The surface this binder covers is a mixed one: a helix bearing acidic, polar and hydrophobic side chains, a short charged loop, and parts of the helices beyond. It belongs to an HTH cro/C1-type domain-containing protein from the Terrabacteria group, and our binder is an antibody Fv. Every structure and binding effect here is predicted from computed interfaces, and none is measured.

Here is the target: MVYNDKKFKFDPEIKQVIAANIRKFRLEKGYTQEQLAVYTERSPEFVRRIESELGERGFSIETLYRISVVLEKDVGEFFKKNNK

And here is the starting design: VH: QVQLTESGPGLVAPSQSLSITCTVSGFSLSSYGVHWVRQPPGKGLEWLVVIFAGDDKEYNSALKSRLSISKDNSKSQVFLKMNSLQTDDTAMYYCARLLPKNYWGQGTTLTVSS VL: DIELTQSPATLSVTPGDSVSLSCRASQSISKLLHWYQQKSHESPRLLIKYATQLESGIPSRFSGSGSGTDFTLSINSVETEDFGMYFCQQGYSYPFTFGGGTKLEIK

In silico complex, binder last:
Amino acid sequence: MVYNDKKFKFDPEIKQVIAANIRKFRLEKGYTQEQLAVYTERSPEFVRRIESELGERGFSIETLYRISVVLEKDVGEFFKKNNK
Amino acid sequence: QVQLTESGPGLVAPSQSLSITCTVSGFSLSSYGVHWVRQPPGKGLEWLVVIFAGDDKEYNSALKSRLSISKDNSKSQVFLKMNSLQTDDTAMYYCARLLPKNYWGQGTTLTVSS
Amino acid sequence: DIELTQSPATLSVTPGDSVSLSCRASQSISKLLHWYQQKSHESPRLLIKYATQLESGIPSRFSGSGSGTDFTLSINSVETEDFGMYFCQQGYSYPFTFGGGTKLEIK
Repeated sequence: MVYNDKKFKFDPEIKQVIAANIRKFRLEKGYTQEQLAVYTERSPEFVRRIESELGERGFSIETLYRISVVLEKDVGEFFKKNNK
Repeated sequence: QVQLTESGPGLVAPSQSLSITCTVSGFSLSSYGVHWVRQPPGKGLEWLVVIFAGDDKEYNSALKSRLSISKDNSKSQVFLKMNSLQTDDTAMYYCARLLPKNYWGQGTTLTVSS
Repeated sequence: DIELTQSPATLSVTPGDSVSLSCRASQSISKLLHWYQQKSHESPRLLIKYATQLESGIPSRFSGSGSGTDFTLSINSVETEDFGMYFCQQGYSYPFTFGGGTKLEIK
């Protein structure tokens, strides 16, 4: 089986989409990044980095799930582009 | 059942380092953070540090230069180190899971004395 | 750091009395204030979370109120097992901090 090596490399756009949605949904709840951090039991720096436009920080699916619970969104909503 | 148990050296000389271990059961360290809190004899509680599920950390700002925290998820153990001990570091040391449900260990006493 | 000031330092009461314990924060912490009880030689025990929410297994004679900077723990009809130390803790921002405590003792 031959992989297309370019497509197999991780595409950072996926993290940028999730980061934008985390920021959008957090702001809709009226939460600061520190409040989101406390509610999800993570450091404020962790939250800042995962919301970065450059997608600087990786995170687990479990972490994303907890963010979705706190922000009252289905996990799938975080993957939708231009979710305005 | 959720349990946390602290173990440490008991007595340490000034200027030495503290190493204490929190052993947890009934939950995974990959899912929940663990906090350290100390209490000098007859005094109040002082929050020290947390290590979160993802290994991110937050520290008591006054103690940050002397504290380090790490964990081994496969052993269900959290390790606290504090350097440059002084006699006013004498306290009961607790590990705890604070939220969403609150669980505390029974604590381990550290005495810093010549 | 957010400072929590508890008052009074000591309350001496007879079983059956009703009491209120105060915790004041140095800045607004919304409702992210928690109350603990600690009896001699025991670990702290959470009583009230988020200012007003009774923790499961805690007797209904305990209640909490307040928001912002001023918080109150109330005990309606103190029982003999209630004597001990009471601490408030803010969970609003790191570093987390505790109040200095109120000792509830028998008169």

H: and L: mark the heavy and light chains, numbered sequentially along each, and residues without a prefix are the target's. At the start, the light chain covers the helix around Glu34, Val38 and Tyr39. The heavy chain covers the loop of Glu41, Arg42 and Ser43, and reaches Pro44, Glu62 and Arg66. Each candidate is built from, and compared with, the best design so far, which we call the reference.

## Candidate 1

Swapping H:serine 30 to arginine, H:tyrosine 32 to histidine and L:tyrosine 94 to leucine likely disfavors complex formation strongly. The model cannot place this binder reliably. The heavy-chain residues only graze the target, whereas L:Tyr94 rests against Val38 and Pro44, so losing its ring is a plausible cause.

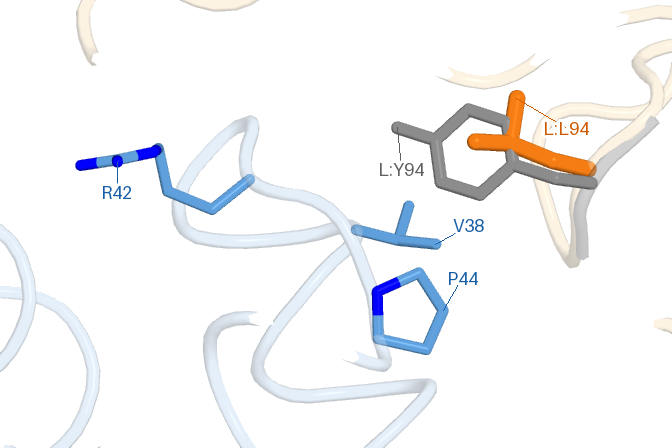
L:tyrosine 94 to leucine, overlaid on the earlier pose near Val38, Arg42 and Pro44, with the old side chain gray, the new one orange and the target blue. The close-ups each come from a single predicted structure, whose polar contacts are dashed; the discussion ignores those that don't recur across predictions.

## Candidate 2

Changing H:glutamate 58 to tyrosine, H:leucine 99 to histidine and L:serine 93 to arginine yields a binder predicted to grip the target more firmly. L:Arg93 adds a salt bridge to Glu34, H:His99 settles against Glu41, which leucine only brushed, and H:Tyr58 lies on Pro44. Aromatic rings suit proline, and these gains apparently outweigh a lost backbone hydrogen bond from L:Tyr94 to Glu34. All three swaps enter the reference.

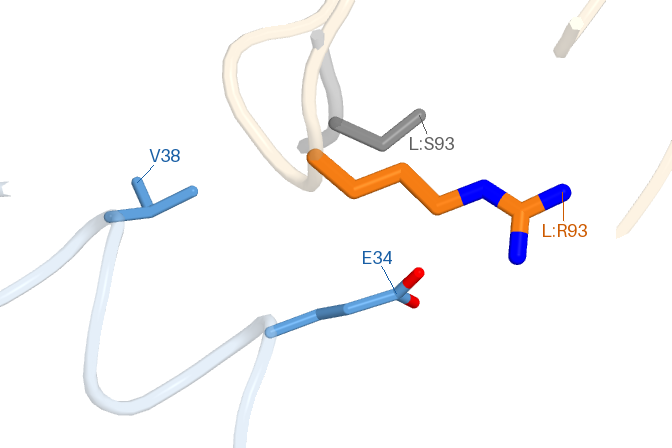
L:serine 93 to arginine, with Glu34 and Val38.

## Candidate 3

Introducing H:serine 31 to aspartate, H:tyrosine 58 to serine and L:arginine 93 to lysine is expected to disfavor binding heavily. No trustworthy pose emerges. Lysine keeps the positive charge, but serine gives up the ring on Pro44, and aspartate may bring a negative charge close to Glu62. We keep the reference.

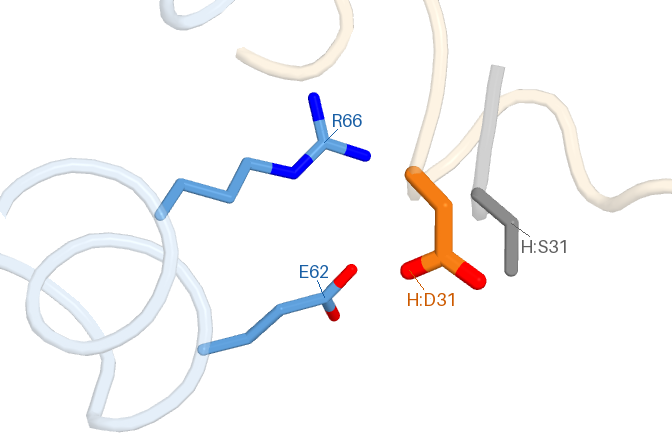
H:serine 31 to aspartate, with Glu62 and Arg66.

## Candidate 4

Next comes H:aspartate 56 to serine with L:phenylalanine 96 to histidine, and predicted binding is far weaker than the reference's. The docking becomes uncertain. H:Asp56 forms a salt bridge with Arg42 and hydrogen bonds to the side chain and backbone of Ser43, while L:Phe96 covers Val38. Removing that charge or making that ring polar could each be costly.

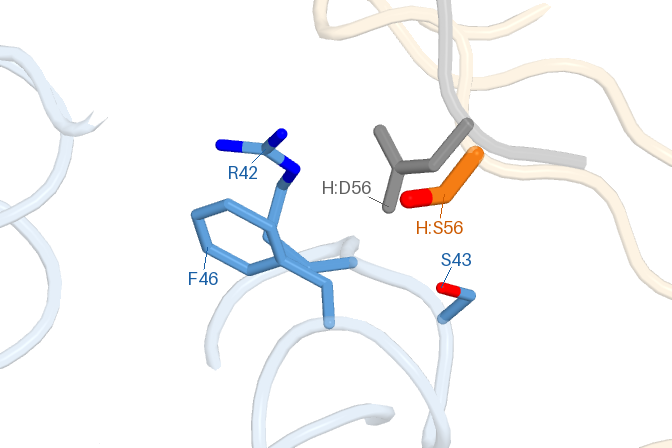
H:aspartate 56 to serine, overlaid on the earlier pose near Arg42, Ser43 and Phe46.

## Candidate 5

The model suggests that H:phenylalanine 52 to tyrosine, with L:arginine 93 to proline, leaves affinity much lower than before. We get no dependable structure. H:Phe52 lies across the loop from Glu41 to Ser43, where an added hydroxyl may not fit. Proline, meanwhile, cannot form a salt bridge with Glu34, and it constrains the backbone.

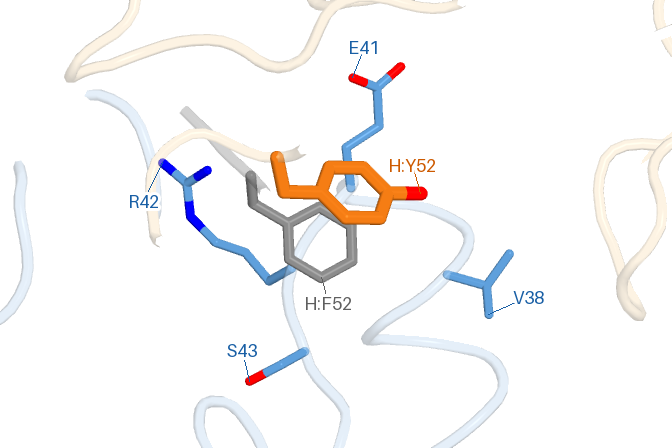
H:phenylalanine 52 to tyrosine, with Val38, Glu41, Arg42 and Ser43.

## Candidate 6

Swapping H:aspartate 56 to glutamate and H:tyrosine 58 to phenylalanine likely works strongly against complex formation. Both swaps look conservative, yet the pose is unresolved. Glutamate keeps the charge but carries it one carbon farther out, perhaps spoiling the geometry at Arg42 and Ser43. The missing tyrosine hydroxyl could also matter.

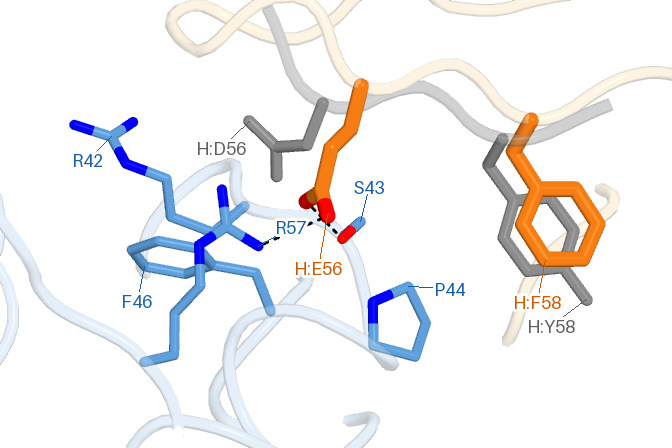
H:aspartate 56 to glutamate and H:tyrosine 58 to phenylalanine, with Arg42, Ser43, Pro44, Phe46 and Arg57.

## Candidate 7

With H:phenylalanine 52 to tryptophan and H:histidine 99 to leucine, the modelled grip is far looser. The binder finds no convincing position. Leucine restores the starting residue, which did allow a pose, so we might suspect the bulk of tryptophan against the loop, although histidine's contact with Glu41 is sacrificed too.

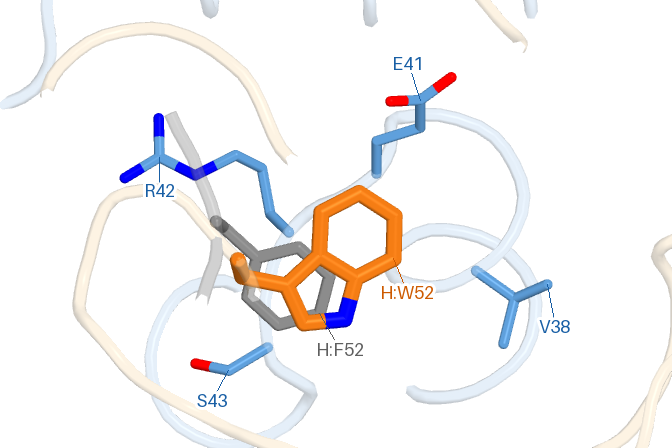
H:phenylalanine 52 to tryptophan, with Val38, Glu41, Arg42 and Ser43.

## Candidate 8

Pairing H:phenylalanine 52 to tyrosine with H:histidine 99 to isoleucine is predicted to disfavor binding sharply. Again the placement is unreliable. Tyrosine has now fared poorly with different partners, which casts suspicion on it, but isoleucine also offers no polar group to Glu41.

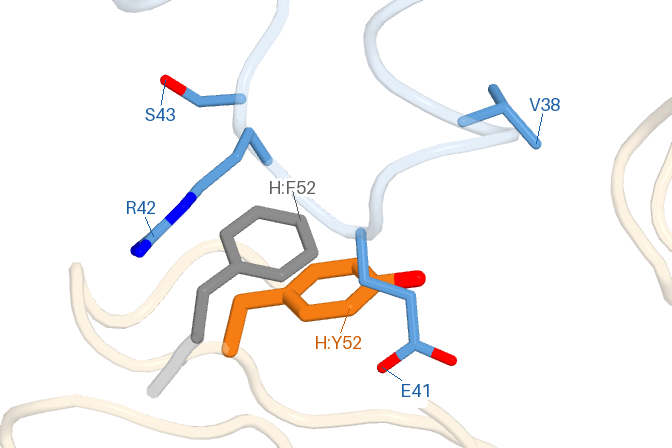
H:phenylalanine 52 to tyrosine, beside Val38 and the loop from Glu41 to Ser43.

## Candidate 9

This candidate carries H:serine 31 to methionine and L:tyrosine 92 to asparagine, and its computed binding is stronger than the reference's. H:Met31 keeps the backbone hydrogen bond to Arg66, and L:Asn92 keeps the hydrogen bond and close contact with Gln35, a natural pairing of amides. L:Leu32 now also reaches Gln35, perhaps because asparagine leaves room. The L:Arg93 salt bridge disappears, so the contacts only partly explain the gain. Both swaps carry forward.

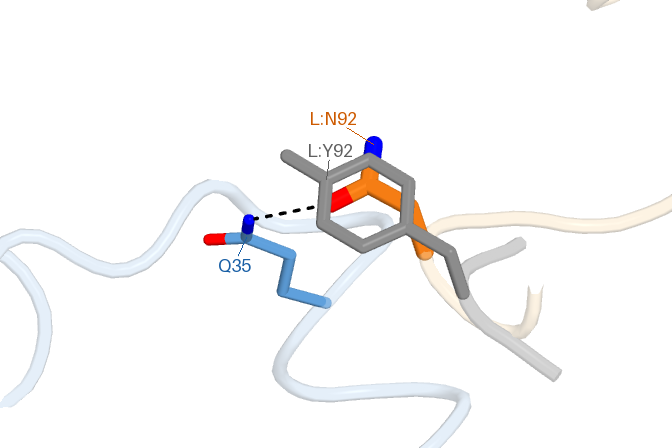
L:tyrosine 92 to asparagine, with Gln35.

## Candidate 10

The model suggests that H:phenylalanine 52 to leucine, with L:tyrosine 94 to phenylalanine, lowers affinity greatly. It settles on no clear pose. Leucine lacks the flat face that covers the target's loop, and phenylalanine keeps a ring for Val38 and Pro44 but drops the hydroxyl. We cannot separate the two effects.

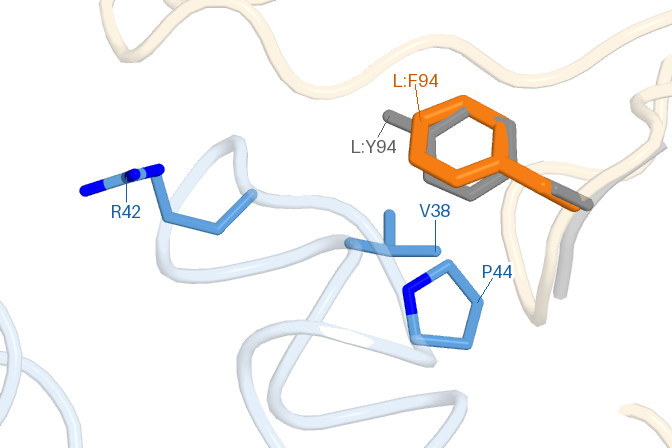
L:tyrosine 94 to phenylalanine, overlaid on the earlier pose near Val38, Arg42 and Pro44.

## Candidate 11

Swapping L:leucine 32 to isoleucine and L:asparagine 92 to lysine likely sets complex formation back a long way. L:Ile32 holds Tyr39 but leaves Gln35, and L:Lys92 merely skims Gln35, without the hydrogen bond. The salt bridge from L:Arg93 and the backbone hydrogen bond from L:Tyr94 both return to Glu34, yet fail to compensate. Here, holding Gln35 seems to matter more.

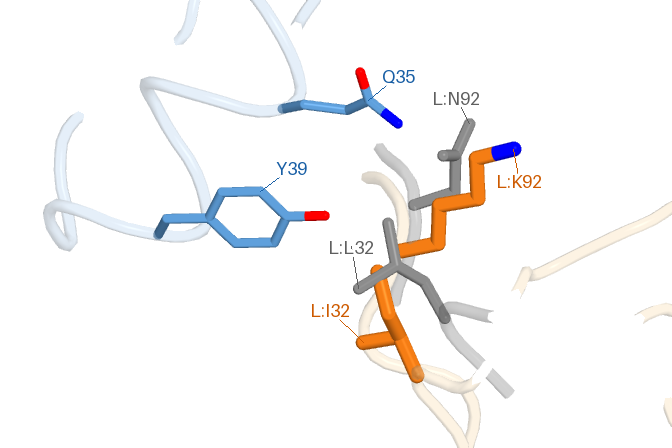
L:asparagine 92 to lysine and L:leucine 32 to isoleucine, with Gln35 and Tyr39.

## Candidate 12

Combining H:phenylalanine 52 to glutamine, H:histidine 99 to lysine and L:leucine 32 to glutamine yields a binder predicted to grip about as firmly as the reference. The pose shifts. H:Gln52 retains only Glu41, H:Lys99 makes glancing contacts, and H:Asp56 loses its salt bridge to Arg42 and its hydrogen bond to the Ser43 backbone.

In exchange, H:His35 hydrogen bonds to Glu41 and L:Gln32 to Tyr31, while the backbone hydrogen bond of H:Met31 moves from Arg66 to Arg42. This looks like an even trade, and the reference stays.

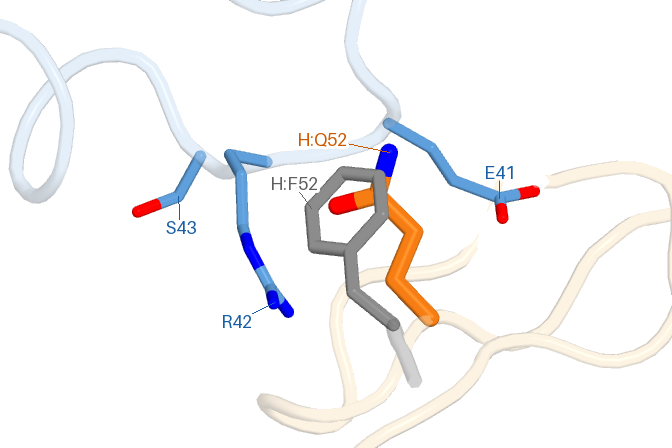
H:phenylalanine 52 to glutamine, with Glu41, Arg42 and Ser43.

## Candidate 13

Introducing H:histidine 99 to isoleucine and L:asparagine 92 to histidine is expected to hurt binding badly. H:Ile99 hardly reaches Glu41. L:His92 still touches Gln35 but makes no hydrogen bond, and L:Leu32 loses Gln35 too. As in candidate 11, a loosened hold on that glutamine may be part of the cost.

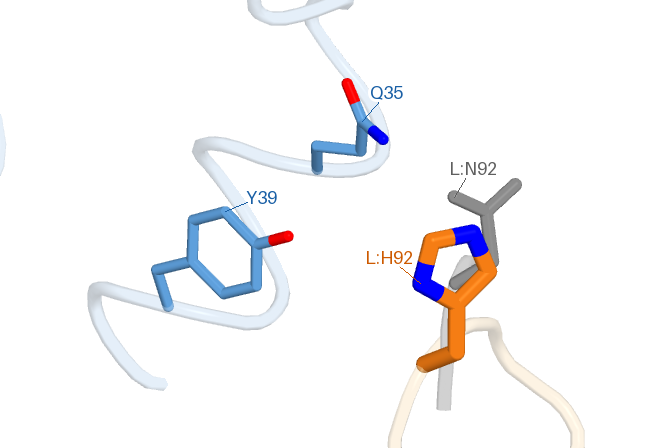
L:asparagine 92 to histidine, with Gln35 and Tyr39.

## Candidate 14

Here we have H:tyrosine 32 to asparagine with H:phenylalanine 52 to lysine, and predicted binding falls far below the reference's. No credible arrangement appears. H:Tyr32 only brushes Glu41, so the larger disturbance is probably at H:52, where lysine could pair with Glu41 but also faces the like charge of Arg42.

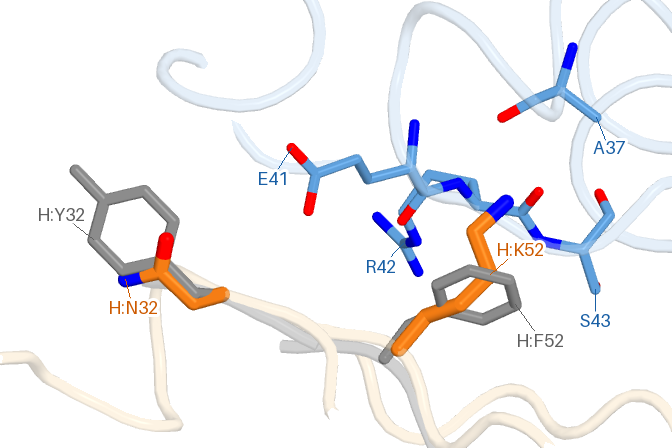
H:phenylalanine 52 to lysine and H:tyrosine 32 to asparagine, overlaid on the earlier pose near Ala37, Glu41, Arg42 and Ser43.

## Candidate 15

The model suggests that H:phenylalanine 52 to valine, with L:leucine 32 to tyrosine, leaves affinity far lower. The complex is too uncertain to read. Valine may be too short to cover the loop, and tyrosine may crowd the place where leucine meets Gln35 and Tyr39.

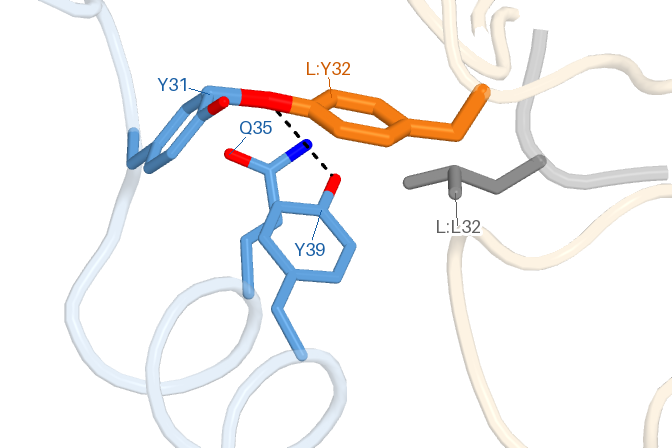
L:leucine 32 to tyrosine, with Tyr31, Gln35 and Tyr39.

## Candidate 16

Swapping H:lysine 57 to tyrosine and L:glycine 91 to lysine likely favors complex formation. Glycine scarcely meets Val38, whereas L:Lys91 rests against it, presumably using the hydrocarbon part of its side chain. H:Tyr57 only grazes Ser43, as lysine did, so the contacts leave its contribution unclear. L:Asn92 lies less snugly on Gln35 but keeps its hydrogen bond. Both swaps join the reference.

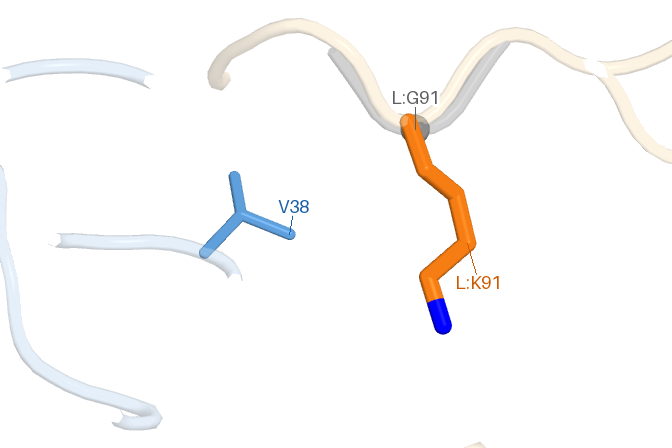
L:glycine 91 to lysine, with Val38.

## Candidate 17

Changing H:methionine 31 to aspartate, H:alanine 53 to glutamate and H:aspartate 56 to glutamate yields a binder predicted to grip much less firmly. The model offers no secure pose. Acids near Arg66 might look attractive, but Glu41 and Glu62 belong to this surface too and may repel them. Lengthening H:Asp56 may again disturb its hydrogen bonds.

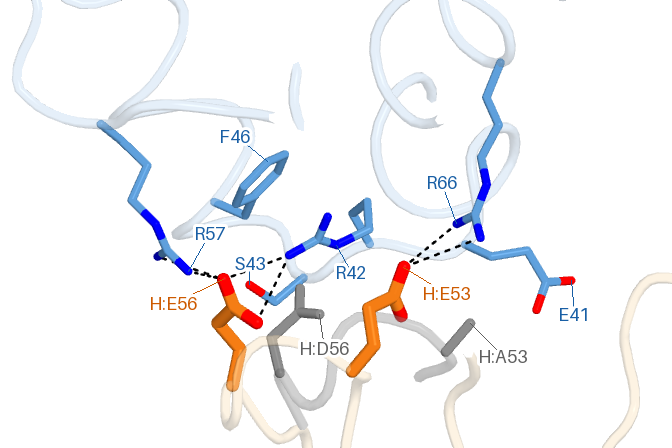
H:aspartate 56 to glutamate and H:alanine 53 to glutamate, with Glu41, Arg42, Ser43, Phe46, Arg57 and Arg66.

## What this target wants

The best design overall is candidate 16, which also carries the swaps of candidates 2 and 9. It is predicted to bind far better than the start, with moderate confidence in the modelled interface.

Here is its sequence: VH: QVQLTESGPGLVAPSQSLSITCTVSGFSLSMYGVHWVRQPPGKGLEWLVVIFAGDDYYYNSALKSRLSISKDNSKSQVFLKMNSLQTDDTAMYYCARLHPKNYWGQGTTLTVSS VL: DIELTQSPATLSVTPGDSVSLSCRASQSISKLLHWYQQKSHESPRLLIKYATQLESGIPSRFSGSGSGTDFTLSINSVETEDFGMYFCQQKNRYPFTFGGGTKLEIK

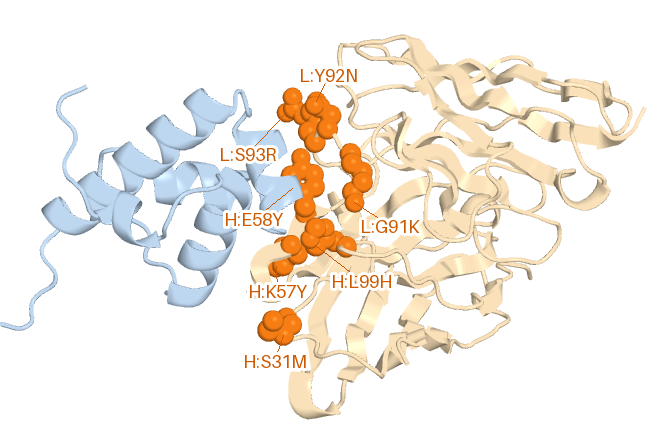
The whole final complex, with the target pale blue, the binder pale orange and side chains that differ from the start as orange spheres.

Because swaps always came in groups, our lessons about single positions are inferences. At the target's loop, the predictions favor a short acid, H:Asp56, for Arg42 and Ser43, a plain aromatic ring at H:52, and a polar ring, H:His99, against Glu41. H:Met31 holds Arg66 through a backbone hydrogen bond.

Along the helices, they favor hydrophobic cover: L:Tyr94, L:Phe96 and the stem of L:Lys91 on Val38, H:Tyr58 and L:Tyr94 on Pro44, and L:Leu32 on Gln35 and Tyr39. Gln35 also appears to want a hydrogen-bonding partner such as L:Asn92. L:Arg93 lies against Glu34, though its salt bridge seems dispensable.

The predictions argue against changing the length or charge of H:Asp56, adding acids at H:31 or H:53, and giving up the hydrogen bond to Gln35. They also discourage replacing H:Phe52, where only glutamine breaks even, with other swaps and in a shifted pose.